# A nanobody against a bacterial YokE-like PH domain

The starting design is a 119-residue nanobody that lays its CDR3 loop along a strand of its target, a bacterial YokE-like PH domain-containing protein.

Target: MKFKVYDLNTINQAKAELGFNPNSLNLTVFLGPGNTAAMISYLTMFARDYYNLSFEQNGLLLIKRSKATNKLIKEDYTFIPNEEIQSIQFKSGLLMHRLFVTDRSGKRTIFRTSRFWLGIPWQAQSVKQVADSYGRQ

Starting nanobody: QVQLVESGGGLVQPGGSLRLSCAASGSVPSLNLMGWYRQAPGEQRESVASMNKRGKAYYADSVKGRFTISRDNAKNTVALQMNSLKPEDTAVYYCHAQELPDDTLYFYWGQGTQVTVSS

A model of the two together, with the target as the first chain:
Amino acid sequence: MKFKVYDLNTINQAKAELGFNPNSLNLTVFLGPGNTAAMISYLTMFARDYYNLSFEQNGLLLIKRSKATNKLIKEDYTFIPNEEIQSIQFKSGLLMHRLFVTDRSGKRTIFRTSRFWLGIPWQAQSVKQVADSYGRQ
Amino acid sequence: QVQLVESGGGLVQPGGSLRLSCAASGSVPSLNLMGWYRQAPGEQRESVASMNKRGKAYYADSVKGRFTISRDNAKNTVALQMNSLKPEDTAVYYCHAQELPDDTLYFYWGQGTQVTVSS
């Protein structure tokens, strides 16, 4: 069933198979137009790329989701090591929240997320934990 | 801004001990996290030990029982006591800090100090 693709056990198994901590915090995100345009300007502007983002001891792990099935594509992962990160900021918005990751050169990547997503019961708690760690109170 | 300066690296025989020290400057009264990473040639940089401002410590499994992290919040210093050193501990050790002055978590790194454990 398609809601099973967001099952936390499925996500954590994928992380463990990649050598990461299965108990690390997960967040469902997508890339916004700004960083999408800067990185993949050849793609259509309306195509969103969805990821599972997890907060690992040594960095940020992004596992891309299939646009057709929303399944995690374990072979299409990106790891952003902490030594490449200058700062992380979380900003609440009216409809969407933004997670800003700024690298050492000053380049910002903007991950967008929401507290409530159909079929993702754990997402609201993840957003709260991220907001408490990085957001303005 | 925060600047981190490490000291205490060097050459030591297997089974020996070293104490690394790191001082943070730049008029930050307290840092959320201070700790140590290491990087051996050809490997990814990895966390060794860290301590939050309340004194809770984390240790990598490979160093538990041998390494002890300590922190002086008043001086903004962190130290790593490394005992029972092994050749596999040979690496550049980086001081690391995280600061949360408002809504942004900032990451800081030292220049690194070499630790060499000769077999």
């Amino acid at each position: 069933m398609k809601f099973k693709v967001y099952d936390l056990n499925t996500i954590n198994q994928a992380k463990a198979e990649l050598g990461f901590n299965p108990n690390s915090l997960n967040l469902t995100v997508f890339l916004g137009p700004g960083n999408t345009a800067a990185m993949i300007s050849y793609l259509t502007m309306f195509a969103r790329d969805y990821y599972n983002l997890s907060f690992e001891q040594n960095g940020l792990l992004l596992i891309k989701r299939s646009k057709a099935t929303n399944k995690l594509i374990k072979e299409d992962y990106t790891f952003i090591p902490n030594e490449e990160i200058q700062s992380i900021q979380f900003k609440s918005g009216l409809l969407m929240h933004r997670l800003f990751v700024t690298d050492r050169s000053g380049k910002r990547t903007i991950f967008r997320t929401s507290r409530f997503w159909l079929g993702i019961p754990w997402q609201a708690q993840s957003v709260k934990q991220v907001a408490d760690s990085y957001g303005r109170q | 801004q925060v600047q981190l300066v490490e000291s205490g690296g060097g050459l030591v025989q297997p089974g020996g001990s070293l104490r690394l020290s790191c001082a943070a400057s730049g008029s930050v009264p307290s840092l959320n996290l201070m700790g140590w990473y290491r990087q051996a040639p050809g490997e990814q940089r990895e966390s060794v030990a860290s301590m939050n401002k309340r004194g809770k410590a984390y240790y990598a499994d490979s160093v538990k029982g041998r390494f002890t992290i300590s922190r002086d919040n008043a001086k903004n210093t962190v130290a790593l006591q490394m005992n029972s050193l092994k050749p596999e501990d040979t690496a550049v050790y980086y001081c690391h800090a995280q600061e949360l002055p408002d809504d942004t978590l900032y990451f800081y790194w030292g220049q690194g100090t070499q630790v060499t454990v000769s077999s």

Numbering is sequential along each chain and follows no antibody scheme. All structures and binding outcomes here are computed, not measured.

Binder Leu105 and Phe107 form backbone hydrogen bonds with target Ile88 and Gln86, while binder Asp102 and Asp103 pair with target Arg136 and Lys91, respectively. The framework also takes part: Tyr37, Arg45, Ser47 and Trp109 meet a target patch comprising Gln57, Asn58, Asn82 and Glu83. Each mutant is made from, and compared with, the best design so far, called the baseline.

## 1. D103S and L105Y

Once D103S and L105Y are introduced, the nanobody is predicted to become a much weaker binder. Originally, binder Asp103 hydrogen-bonds to target Gln89 besides pairing with Lys91, and binder Leu105 rests against target Tyr134. The mutant cannot be placed reliably, so the lost charge and added bulk both remain suspects.

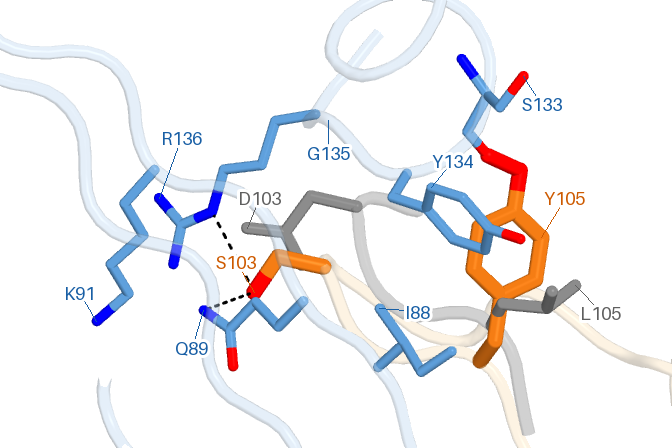
L105Y and D103S near target Ile88, Gln89, Lys91 and Tyr134, with old side chains gray, new ones orange and target residues blue. In every panel, a dashed line is a polar contact in that particular model; a bond that most other predictions lack is treated as absent in the text.

## 2. L100D and D103S

Per the model, binding after L100D and D103S moves sharply downward, again without a dependable placement. Binder Leu100 only grazes target Ser133 in the baseline. Both mutants so far remove the Asp103 carboxylate, which suggests a role for it, though neither isolates that change.

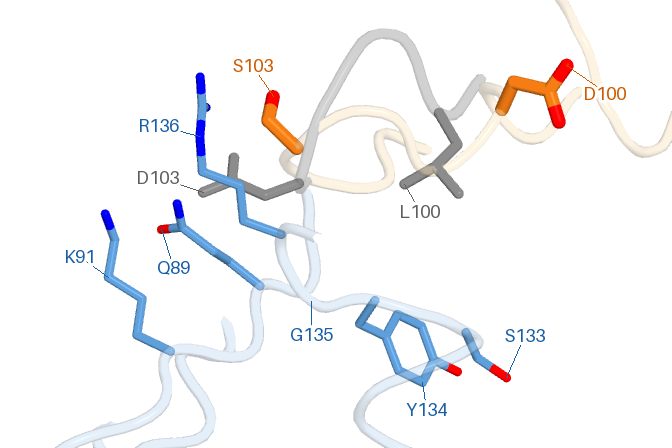
D103S and L100D, overlaid on the earlier pose, near target Gln89, Lys91, Ser133 and Arg136.

## 3. P29S and Y106F

Following P29S and Y106F, predicted affinity increases greatly, and this mutant becomes the baseline. Position 29 in CDR1 makes no lasting target contact, and Phe106 lies against target Ser87 just as tyrosine does. The hydroxyl appears dispensable, but these contacts neither explain the gain nor assign it to one mutation.

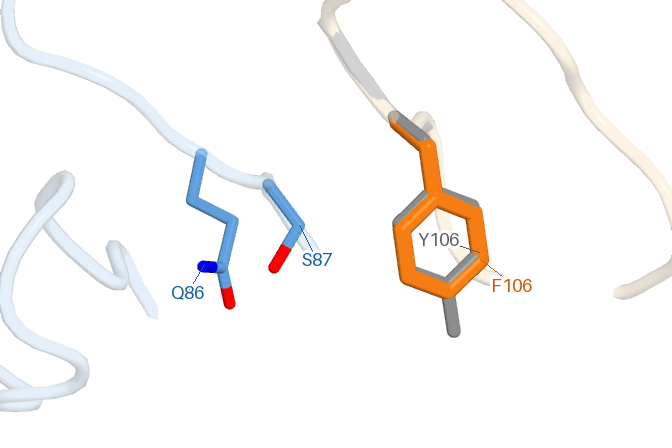
Y106F beside target Gln86 and Ser87.

## 4. D103G

The D103G mutant is classed as strongly affinity-reducing in the prediction. Binder Asp103 hydrogen-bonds to target Gln89 and sits against it, whereas glycine merely brushes that residue and its surroundings. In this baseline, the aspartate probably helps hold the loop in place.

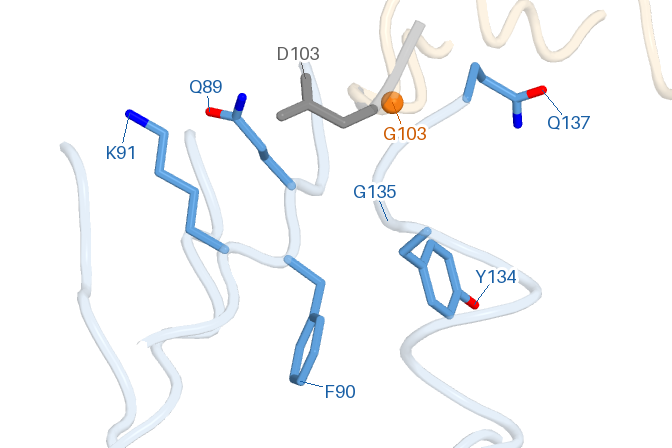
D103G near target Gln89, Phe90, Lys91 and Tyr134.

## 5. P101I

According to the prediction, P101I makes the binder better at holding the target, and it is carried forward. Neither residue at this CDR3 position keeps contact with the target, but binder Asp103 gains a backbone hydrogen bond with target Phe90. Removing proline's constraint may let the loop pair further along the strand.

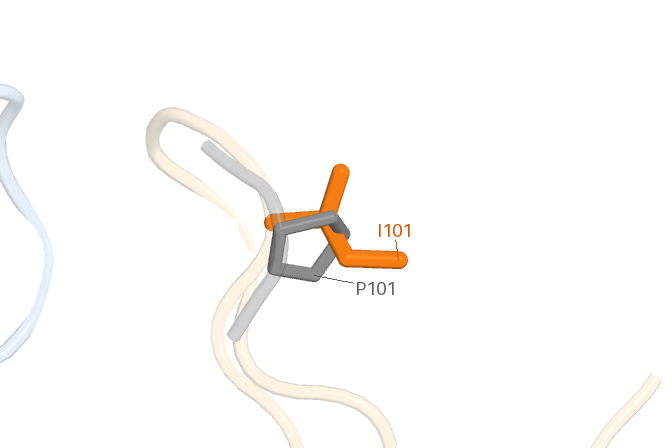
P101I, with no target residue close enough to draw.

## 6. N52D

The N52D variant is predicted to engage the target about as strongly as the baseline does, and is not kept. This CDR2 position stays out of the interface with either side chain, so the new charge has no evident partner.

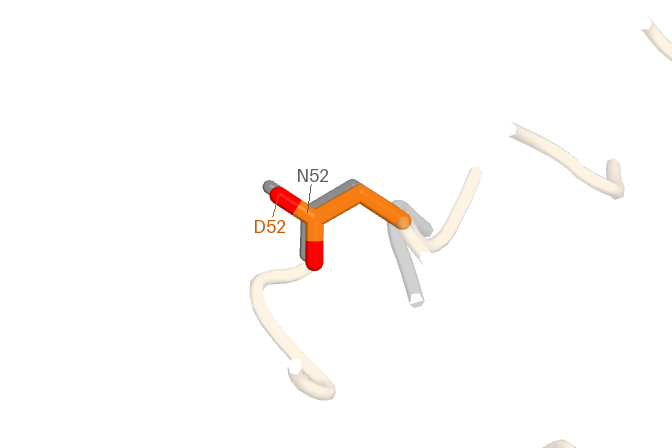
N52D, with no target residue within drawing range.

## 7. D103G with Ile101 present

Once D103G is introduced into this baseline, modelled binding is neither tighter nor weaker. Glycine gives up the contacts with target Gln89 but retains the backbone bond to Phe90. The baseline stands, yet the contrast with mutant 4 suggests that P101I has made the loop less dependent on the aspartate.

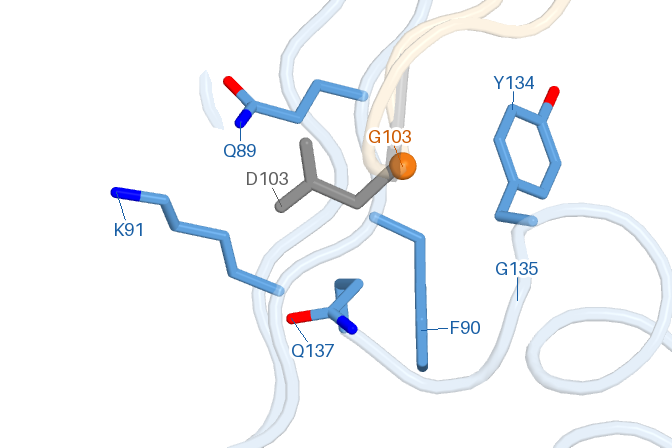
D103G beside target Gln89, Phe90 and Lys91.

## 8. Y58S

Per the model, binding after Y58S falls steeply. Binder Tyr58 in CDR2 lies against target Gln57, and with serine there the complex has no trustworthy arrangement. The broad ring probably supplies a contact surface that a small polar side chain cannot.

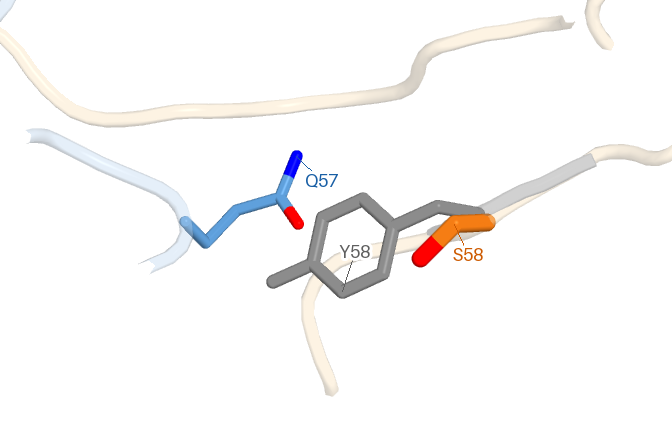
Y58S, overlaid on the earlier pose, beside target Gln57.

## 9. Y58D and F106V

Following Y58D and F106V, predicted affinity decreases. Binder Asp58 loses the contact with target Gln57, and Val106 only skims target Gln86 and Ser87. Both mutations replace a ring with a shorter side chain, so either could contribute.

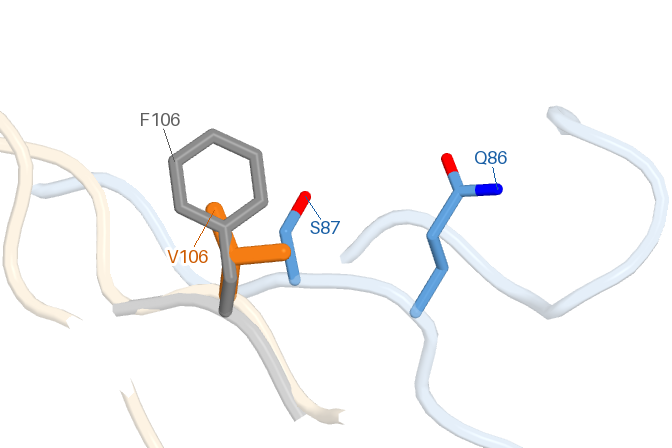
F106V near target Gln86 and Ser87.

## 10. R54P and D103G

The mutant carrying R54P and D103G is classed as affinity-neutral by the model, leaving the baseline in place. Position 54 in CDR2 has no persistent target contact before or after. Binder Gly103 now lacks the bonds to both Gln89 and Phe90 of the target, so the Phe90 bond cannot fully explain the tolerance for glycine.

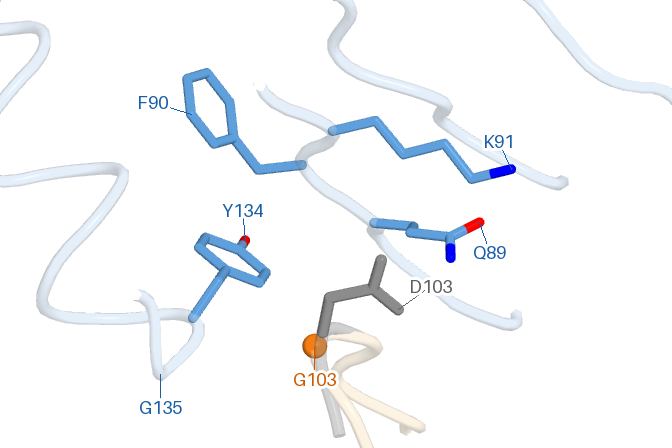
D103G near target Gln89, Phe90 and Tyr134.

## 11. S30E and D103G

According to the prediction, S30E with D103G makes the binder no better or worse at holding the target, and neither is adopted. Position 30 in CDR1 remains outside the interface. Binder Gly103 again trades its hydrogen bonds for glancing contacts around target Gln89 and Phe90.

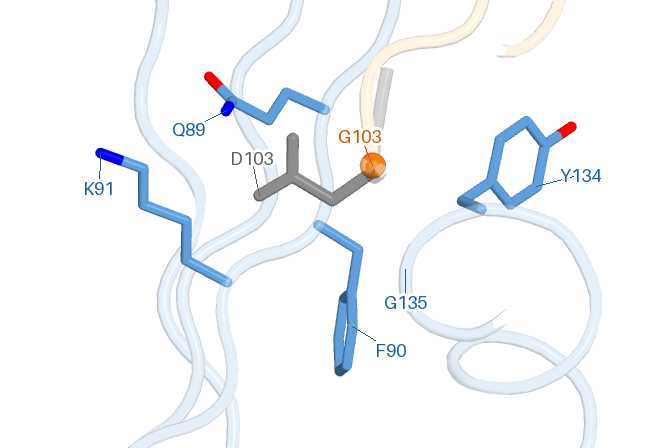
D103G near target Gln89, Phe90, Tyr134 and Gly135.

## 12. S30E and R54P

The variant with S30E and R54P is predicted to engage the target more strongly than the baseline, and replaces it. Neither position contacts the target steadily. Elsewhere, binder Asp102 regains the starting design's salt bridge with target Arg136, while binder Thr104 loses a hydrogen bond to target Gln89. The benefit is presumably indirect and cannot be credited to either mutation alone.

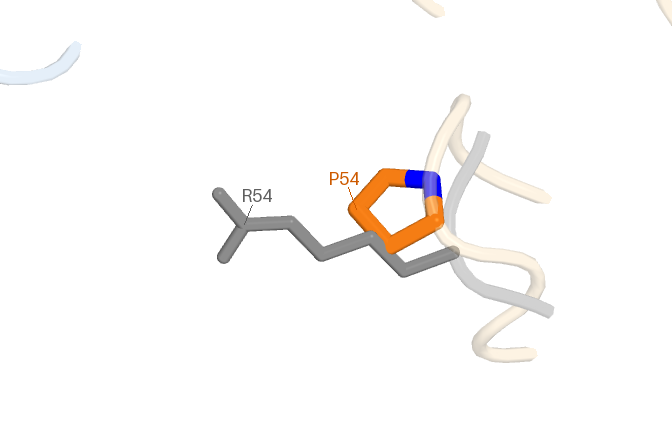
R54P, with no target residue near enough to show.

## 13. A57L and D103G

Once A57L and D103G are introduced, predicted binding stays about level, and the baseline is retained. Binder position 57 makes no stable contact, and Gly103 forfeits the bonds to target Gln89 and Phe90. Binder Asp102 loses its bridge to target Arg136 while Thr104 recovers its bond to Gln89, hinting that the loop has comparably favorable arrangements.

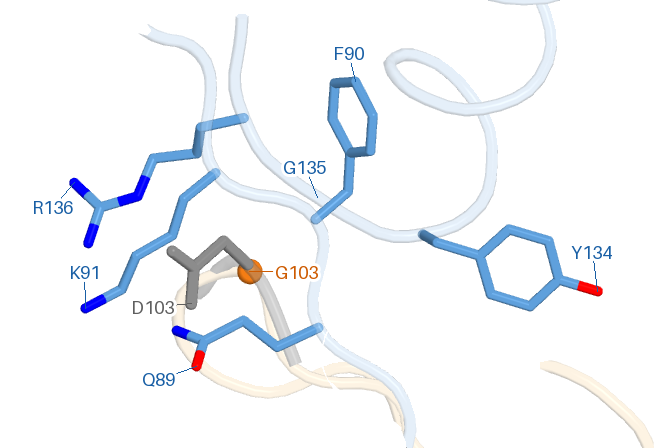
D103G near target Gln89, Phe90, Tyr134 and Arg136.

## 14. L105Y

Per the model, binding after L105Y moves downward. Tyrosine preserves the backbone bond to target Ile88 and the contact with Tyr134, and even adds a hydrogen bond to the backbone of target Ser133. However, binder Leu100 loses its contact with Tyr134, and Asp102 its bridge to Arg136. The larger ring seems to displace its neighbors, costing more than the new bond returns.

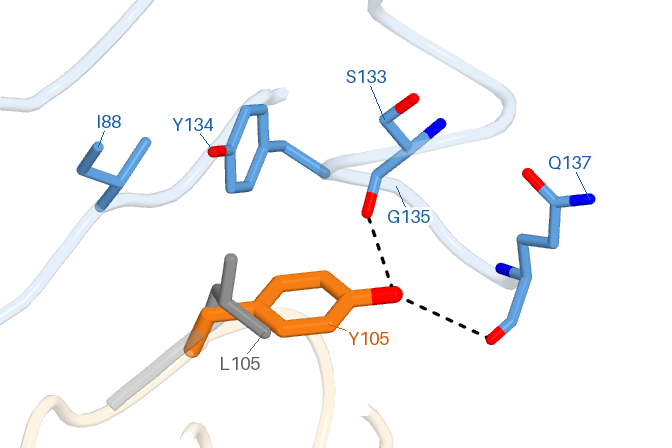
L105Y among target Ile88, Ser133 and Tyr134.

## 15. S50R and D103E

Following S50R and D103E, computed affinity decreases. Binder Arg50 only grazes target Gln57, as serine does, but nearby Ser47 loses its hold on that glutamine. Glu103 keeps the backbone bond to target Phe90 while losing Gln89, and the Asp102 salt bridge disappears. With two regions disturbed, the cause remains unresolved.

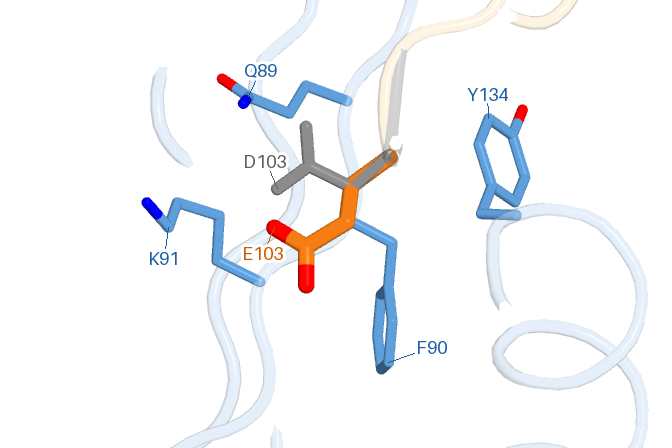
D103E near target Gln89, Phe90 and Lys91.

## 16. D102W and L105F

The mutant carrying D102W and L105F is classed as strongly affinity-reducing by the model, which finds no convincing placement. Tryptophan removes the charge that pairs with target Arg136, and phenylalanine enlarges the side chain facing target Tyr134. Crowding is plausible, as with L105Y, though neither mutation is isolated.

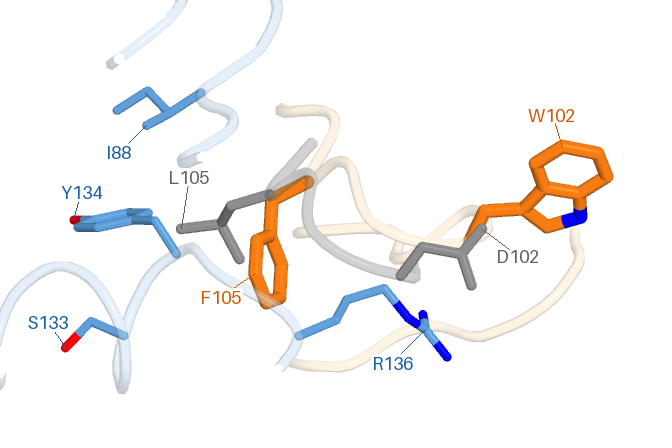
L105F and D102W near target Ile88, Ser133, Tyr134 and Arg136.

## The final design and what the target favors

Mutant 12 is the best design overall. It carries P29S, S30E, R54P, P101I and Y106F, has a confidently modelled interface, and is predicted to bind far better than the start.

Final nanobody: QVQLVESGGGLVQPGGSLRLSCAASGSVSELNLMGWYRQAPGEQRESVASMNKPGKAYYADSVKGRFTISRDNAKNTVALQMNSLKPEDTAVYYCHAQELIDDTLFFYWGQGTQVTVSS

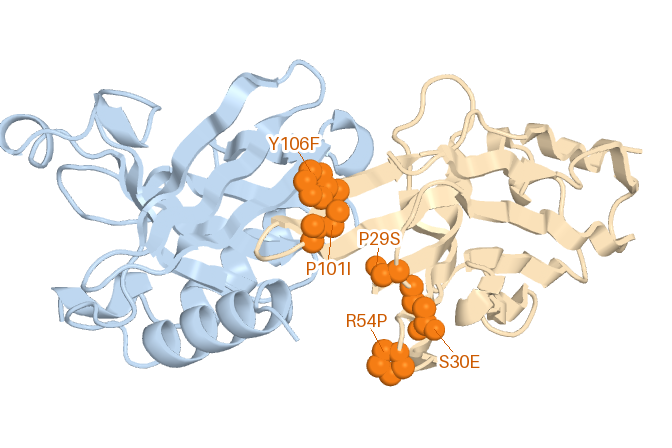
The final complex, with the target pale blue, the binder pale orange and side chains that differ from the start as orange spheres.

The predictions favor a CDR3 whose backbone pairs with the target strand, through binder positions 103, 105 and 107 opposite Phe90, Ile88 and Gln86. Isoleucine is preferred to proline at 101. Leucines at 100 and 105 suit target Tyr134, and phenylalanine at 106 suits Ser87. Aspartates at 102 and 103 complement target Arg136 and Gln89, although glycine is tolerated at 103 once Ile101 is present.

Outside CDR3, the predictions favor retaining the Tyr58 ring against target Gln57. Framework Tyr37, Arg45, Ser47 and Trp109 also carry the modelled interface, but their alternatives are untested. The changes to avoid are small polar side chains at 58, aromatic bulk at 105, and removal of the Asp103 side chain while Pro101 remains.